# Swapping residues in a minibinder for the exodeoxyribonuclease 7 small subunit

The binder covers two helices of the exodeoxyribonuclease 7 small subunit and the loop joining them, a surface mixing hydrophobic side chains with glutamates and exposed backbone.

Target: MAKKDSGTATAAGADAPGYEQARDELIDVVRRLETGGTTLEESLALWERGEELAKVCRRWLDGARARLDASLADPAQTSGPDDRG

Starting binder, 93 residues: SSSERLIEAMRRLVREVIEAEGLDPNSPVARLLRGLVILAAKTSDPGRVARALFNVALQEAEDAERVRRVIERAAEESPELREQYERFLAARA

Predicted structure:
């Protein structure tokens, strides 16, 4: 089994640090914007970084959802995604 | 959901701030404000992005008192936005 996919799908299965690192950095970017003290240019750069990180996280989540949907072809009940309230 | 209601309230707030401040829709400030709403829809913690939005709107305001009133009115119409605004104010105390 040389490759599971073409690209970054290895991060979705066994390499949790890749996704978690991007998520943690995204949280930090938003925290810095929330705290303030950055210039408008710094804030724009932080927002652009946050958009890049959000795209990374979204690609991982889309891949995980596709694998989950394939696993759930069986009607067996699952708890599904976490609820947000 | 509460997250969807928060993001919708943020979108309305950004529109009202842009109008109240007479911002060019293509200005860096207007782009940043709208970008934060988009980011909120992509993150697991849209509340923190809402608080970043308050900071940017007030920091970049021509008239911070006017923007504060716009935020307060929006918070009266949205319990989700009000919760985040109260947290924002508490963090500044």
């Amino acid at each position: 089994m040389a490759k599971k996919d073409s690209g970054t799908a290895t991060a979705a299965g066994a390499d949790a640090p890749g996704y978690e690192q991007a998520r943690d950095e995204l949280i930090d970017v938003v925290r810095r914007l929330e705290t303030g003290g950055t210039t408008l240019e710094e804030s724009l750069a932080l927002w652009e970084r946050g958009e890049e990180l959000a795209k990374v996280c979204r690609r991982w989540l889309d891949g995980a959802r596709a694998r989950l949907d394939a696993s759930l072809a069986d009607p067996a009940q699952t708890s599904g995604p976490d609820d947000r309230g | 959901s509460s997250s969807e209601r928060l993001i919708e309230a943020m979108r309305r707030l950004v529109r009202e701030v842009i109008e109240a401040e007479g911002l060019d829709p293509n200005s860096p400030v207007a782009r940043l404000l709208r970008g934060l709403v988009i980011l909120a829809a992509k993150t697991s913690d849209p509340g923190r992005v809402a608080r970043a939005l308050f900071n940017v709107a007030l920091q970049e305001a021509e008239d911070a008192e006017r923007v504060r009133r716009v935020i307060e009115r929006a918070a009266e119409e949205s319990p989700e936005l009000r919760e985040q605004y109260e947290r924002f104010l508490a963090a500044r105390a």

All structures and binding outcomes here come from computation, not measurement. Each step makes swaps in the parent, the best binder so far, and is compared with it.

## Step 1: R51Y

Q: What does R51Y do in binder helix 3?

A: Predicted affinity decreases sharply. R51 forms a salt bridge with target E34, and the tyrosine variant cannot be placed reliably. The positive charge probably matters.

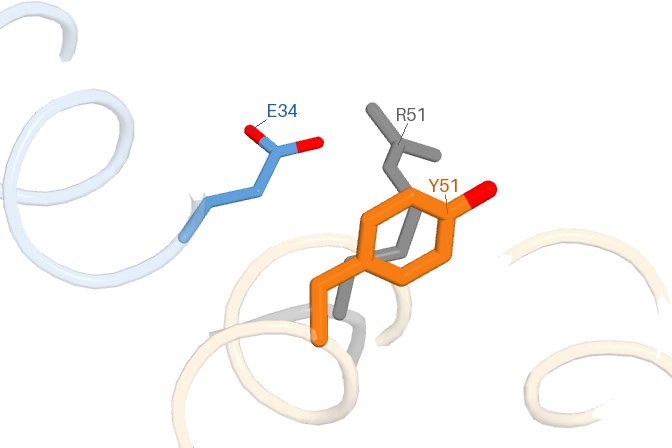
R51Y beside target E34, with the old side chain gray, the new one orange and target residues blue. Each close-up shows one of several predicted models, with close polar atoms joined by dashes; the discussion ignores those that don't recur across predictions.

## Step 2: T43M

Q: How does T43M, in a binder loop, fare?

A: The modelled interaction gets much stronger. Threonine only grazes target L26, while methionine lies against both L26 and V30, its longer, nonpolar side chain apparently suiting this hydrophobic patch. T43M joins the parent.

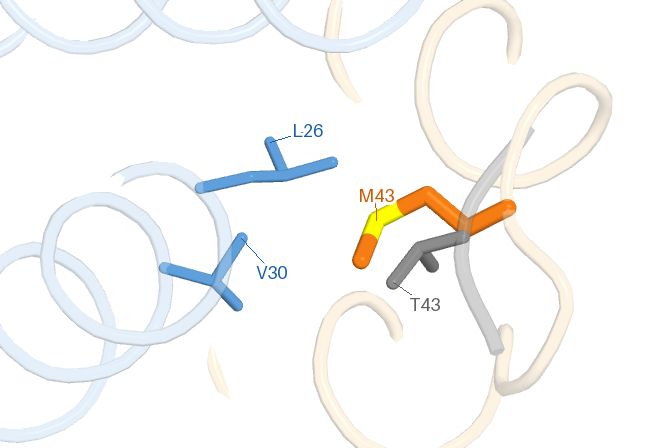
T43M with target L26 and V30.

## Step 3: V56M

Q: What follows from V56M in helix 3?

A: Computed binding goes down. Valine has no consistent partner here, whereas methionine reaches target L33, so the contacts leave the loss unexplained. V56 stays.

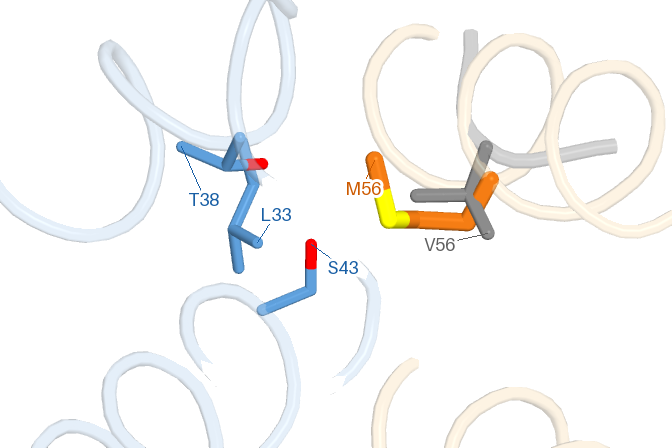
V56M with target L33, T38 and S43.

## Step 4: Q59M

Q: How does Q59M in helix 3 compare?

A: The variant is predicted to bind far more weakly. Glutamine hydrogen-bonds to the backbone of target T38, while methionine makes no lasting contact. This loop seems to need a polar partner.

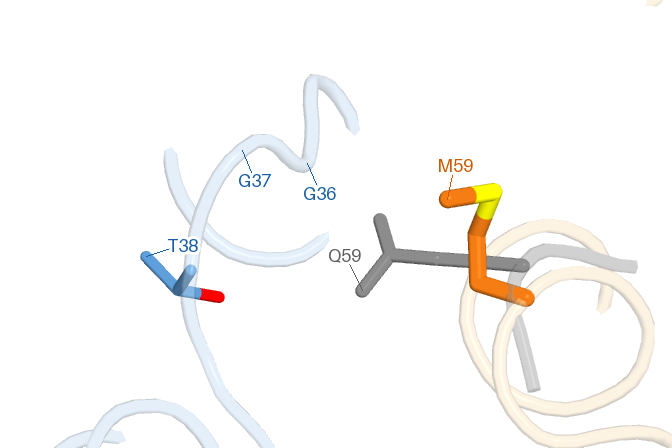
Q59M with target G36, G37 and T38.

## Step 5: I38Y and K42R

Q: What happens with I38Y and K42R together in helix 2?

A: Predicted affinity decreases greatly. Binder residue 38 only brushes target E51 either way. Arginine keeps lysine's contact with target A54 but loses the E51 salt bridge and meets target K55, a like charge. That may hurt, though neither swap is tested alone.

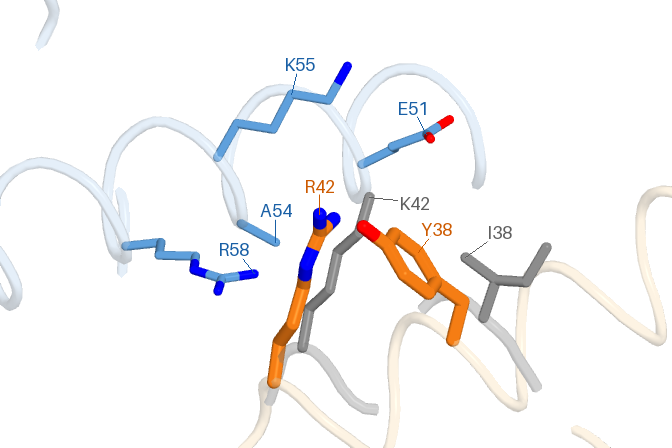
K42R and I38Y with target E51, A54, K55 and R58.

## Step 6: A52R

Q: What is the effect of A52R in helix 3?

A: Computed binding goes down steeply. Alanine nestles against target L33 and E34, and with arginine no dependable arrangement emerges. There is probably too little room.

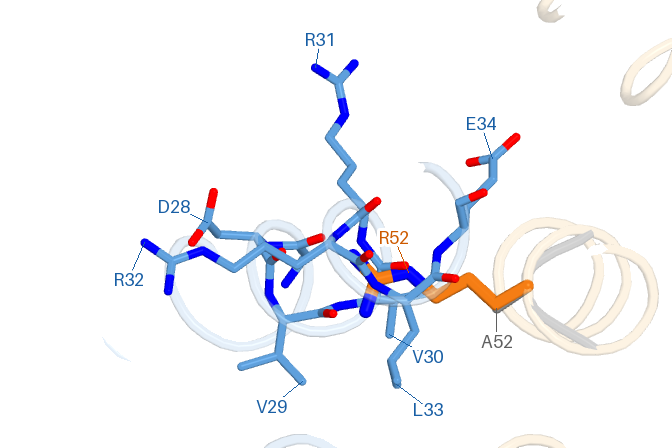
A52R overlaid on the parent's pose, with target residues I27 through E34.

## Step 7: K42A

Q: Where does K42A lead?

A: The modelled interaction gets much weaker. Alanine loses the salt bridge to target E51 and only skims target A54 and R58. This lone swap suggests that lysine's charge and reach matter.

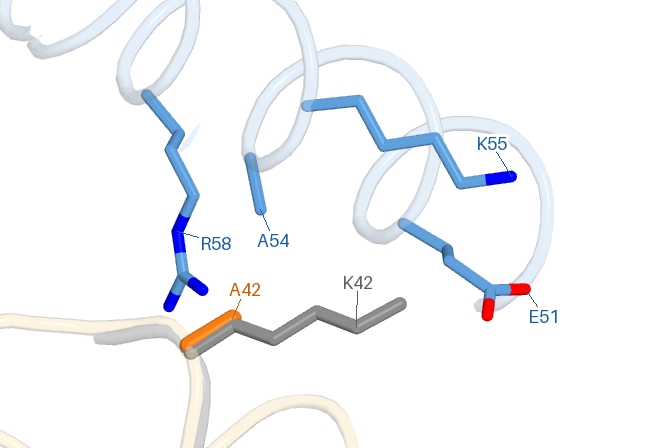
K42A with target E51, A54, K55 and R58.

## Step 8: P28W and L39H

Q: What do P28W and L39H do in helix 2?

A: Predicted affinity decreases substantially. In the parent, P28 lightly touches target L40 and L44, while L39 rests on target E51 and shares a backbone hydrogen bond with it. The variant's placement is uncertain; tryptophan's bulk, histidine's polarity or both could be responsible.

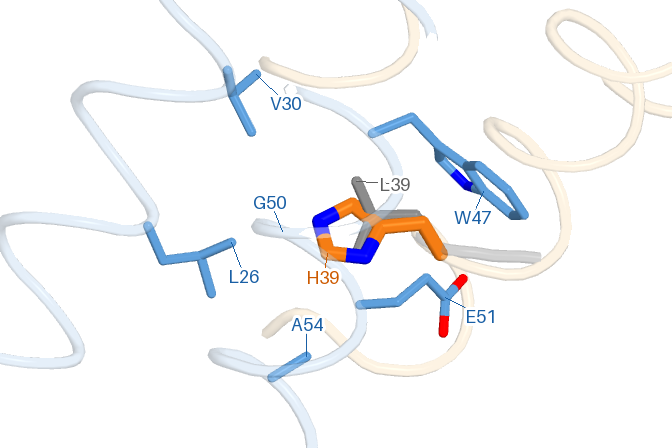
L39H overlaid on the parent's pose, with target L26, V30, W47, G50, E51 and A54.

## Step 9: K42Y

Q: And K42Y?

A: This binder is predicted to bind much more weakly, and no trustworthy complex emerges. Tyrosine cannot form lysine's salt bridge with target E51. Losing that pairing plausibly links the results for all three replacements.

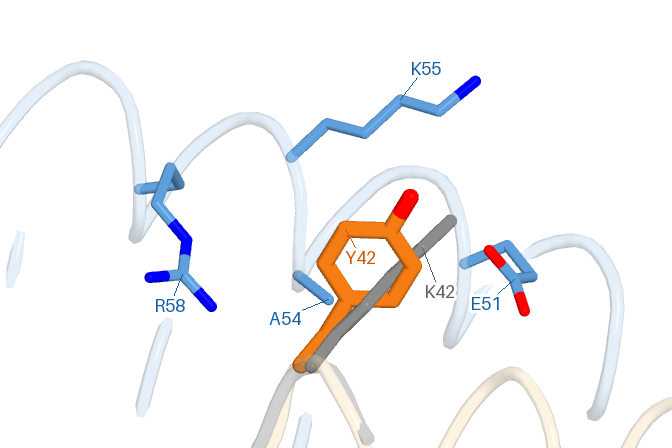
K42Y overlaid on the parent's pose, with target E51, A54, K55 and R58.

## Step 10: N55Q

Q: What comes of N55Q in helix 3?

A: Computed binding goes up. Asparagine touches target E34 and hydrogen-bonds to the backbone of target L33. Glutamine gives up that bond but lies along target E34, T35 and G36, while binder Q59 gains a hydrogen bond to target G37's backbone. The longer amide seems to fit the loop better, and N55Q is carried forward.

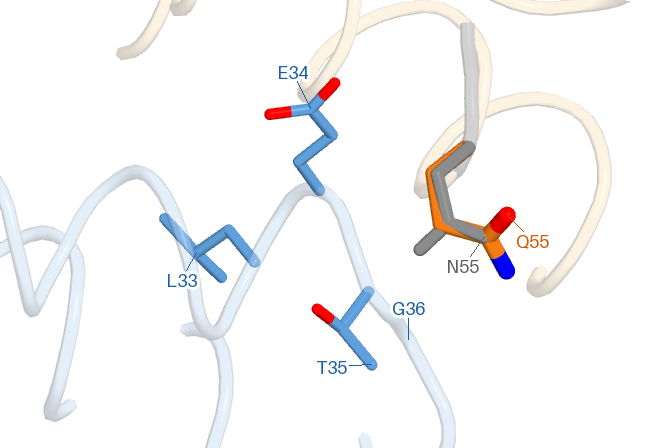
N55Q with target L33, E34, T35 and G36.

## Step 11: R48Q and E60H

Q: How do R48Q and E60H fare together in helix 3?

A: Predicted affinity increases. Q48 keeps contact with target V30 and hydrogen-bonds to target I27's backbone, shedding both arginine's salt bridge with target E34 and its likely repulsion from target R31. H60 retains target L40, adds T39 and hydrogen-bonds to S43.

Elsewhere, binder V56 reaches target L33, binder Q59 gains contact with target G36 and a hydrogen bond to T38, and binder L39 loses target W47. Neither swap can be credited alone, and both enter the parent.

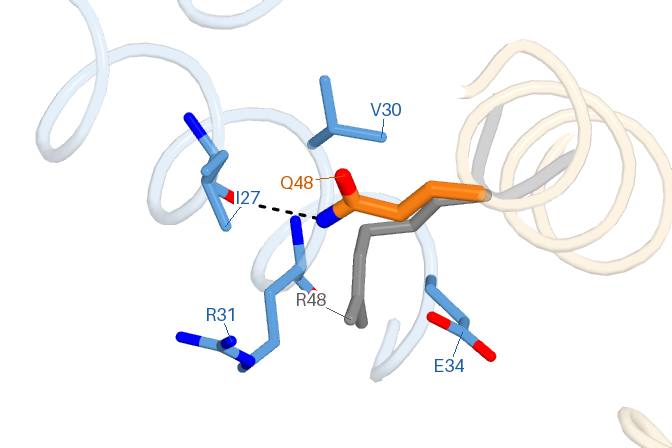
R48Q with target I27, V30, R31 and E34.

## Step 12: Q48G

Q: What does Q48G do?

A: Computed binding is essentially unchanged. Glycine loses the bond to target I27 and only grazes target V30 and E34. Binder V56 loses target L33, while binder L39 gains a backbone hydrogen bond with target E51. Glutamine's contacts appear dispensable, but the parent keeps Q48.

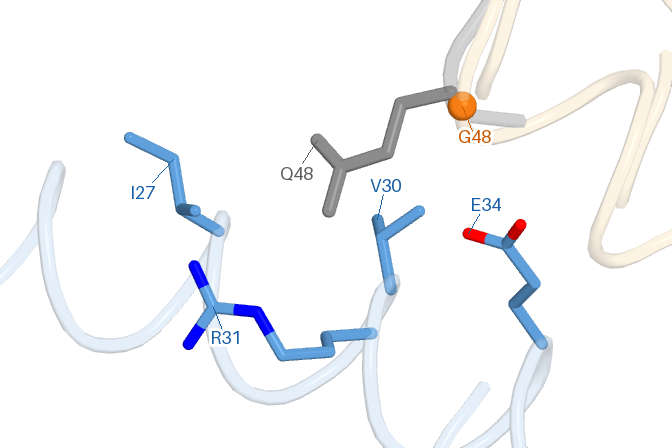
Q48G with target I27, V30, R31 and E34.

## Step 13: L32R

Q: How does L32R in helix 2 turn out?

A: The modelled interaction gets far weaker. Leucine sits against target S43, L44 and W47, while the arginine variant has no convincing docked position. A charge probably suits this largely hydrophobic patch poorly.

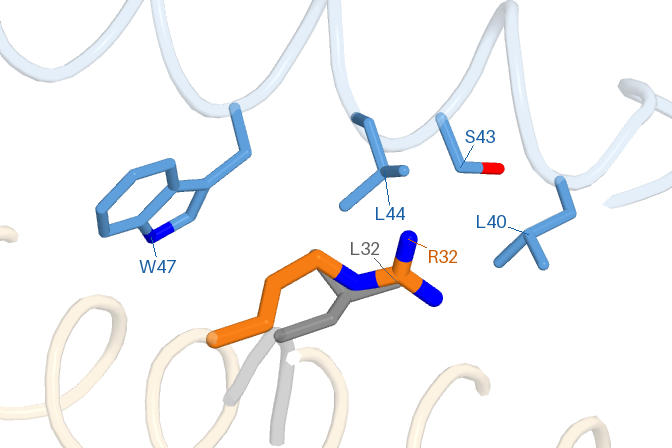
L32R with target L40, S43, L44 and W47.

## Step 14: V29S and Q59K

Q: What results from V29S in helix 2 with Q59K?

A: Predicted affinity decreases sharply. Serine retains little of valine's contact with target L40. Lysine loses glutamine's hydrogen bonds to target G37 and T38, and binder V56 leaves target L33. Either swap could account for the drop.

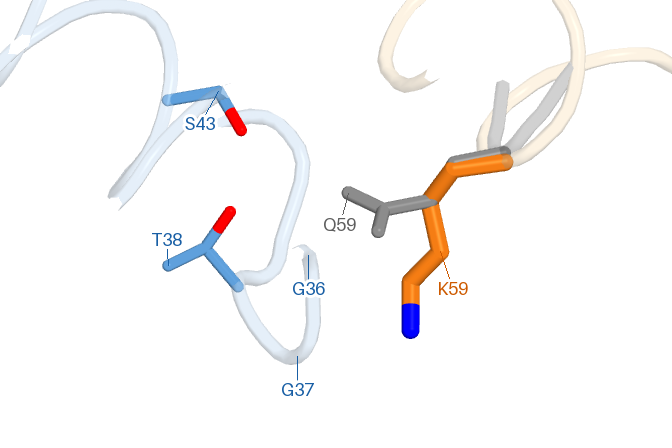
Q59K with target G36, G37, T38 and S43.

## Step 15: Q59H

Q: What about Q59H?

A: Computed binding goes down. Histidine keeps the hydrogen bond to target T38's backbone but loses glutamine's other loop contacts, and binder V56 again leaves target L33. Glutamine's flexible amide, both donor and acceptor, seems the best match tried.

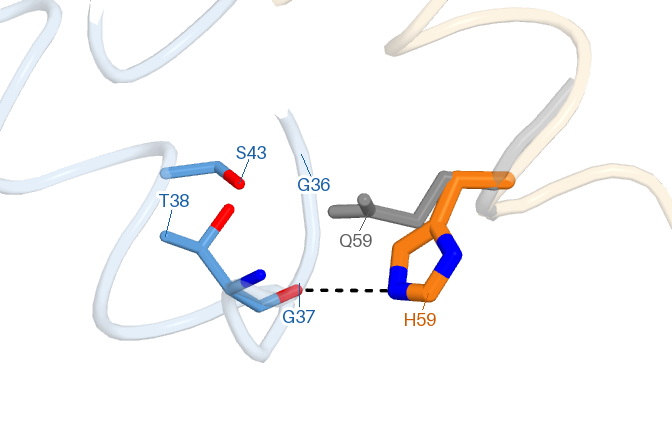
Q59H with target G36, G37, T38 and S43.

## Step 16: L36Y and Q48V

Q: What do L36Y in helix 2 and Q48V do together?

A: The variant is predicted to bind far more weakly and cannot be positioned with confidence. In the parent, L36 just brushes target L33 and W47, while Q48 engages target I27 and V30. Since glycine is tolerated at 48, losing glutamine's contacts is an unlikely cause. Crowding by tyrosine or branched valine is possible.

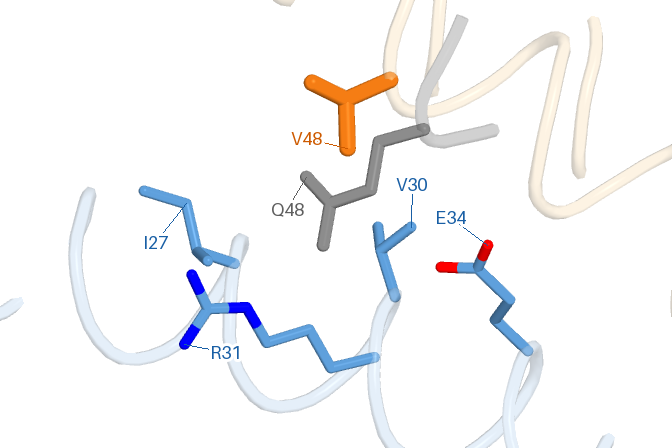
Q48V with target I27, V30, R31 and E34.

## What this target wants

The best design, from step 11, carries T43M, R48Q, N55Q and E60H. It is predicted to bind far more tightly than the starting binder, with a confidently modelled interface.

Final binder: SSSERLIEAMRRLVREVIEAEGLDPNSPVARLLRGLVILAAKMSDPGQVARALFQVALQHAEDAERVRRVIERAAEESPELREQYERFLAARA

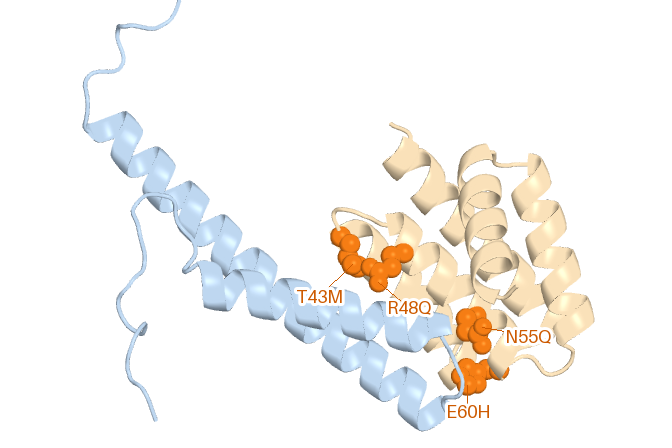
The final complex, with the target pale blue, the binder pale orange and changed side chains as orange spheres.

The predictions favor nonpolar side chains over the target's hydrophobic patches: binder M43 on target L26 and V30, binder L32 on target L44 and W47, and probably binder V29 on target L40. They favor positive partners for the glutamates, with binder K42 at target E51 and binder R51 at target E34. Along the target loop, they favor glutamines at binder positions 55 and 59. Binder H60 is supported only together with Q48, and position 48 also tolerates glycine.

They disfavor breaking the K42 or R51 salt bridges, putting arginine at binder position 32 or the snug position 52, and replacing Q59. Binder positions 52 and 56 do better with alanine and valine than with the larger residues tried, and an added contact alone does not ensure tighter predicted binding.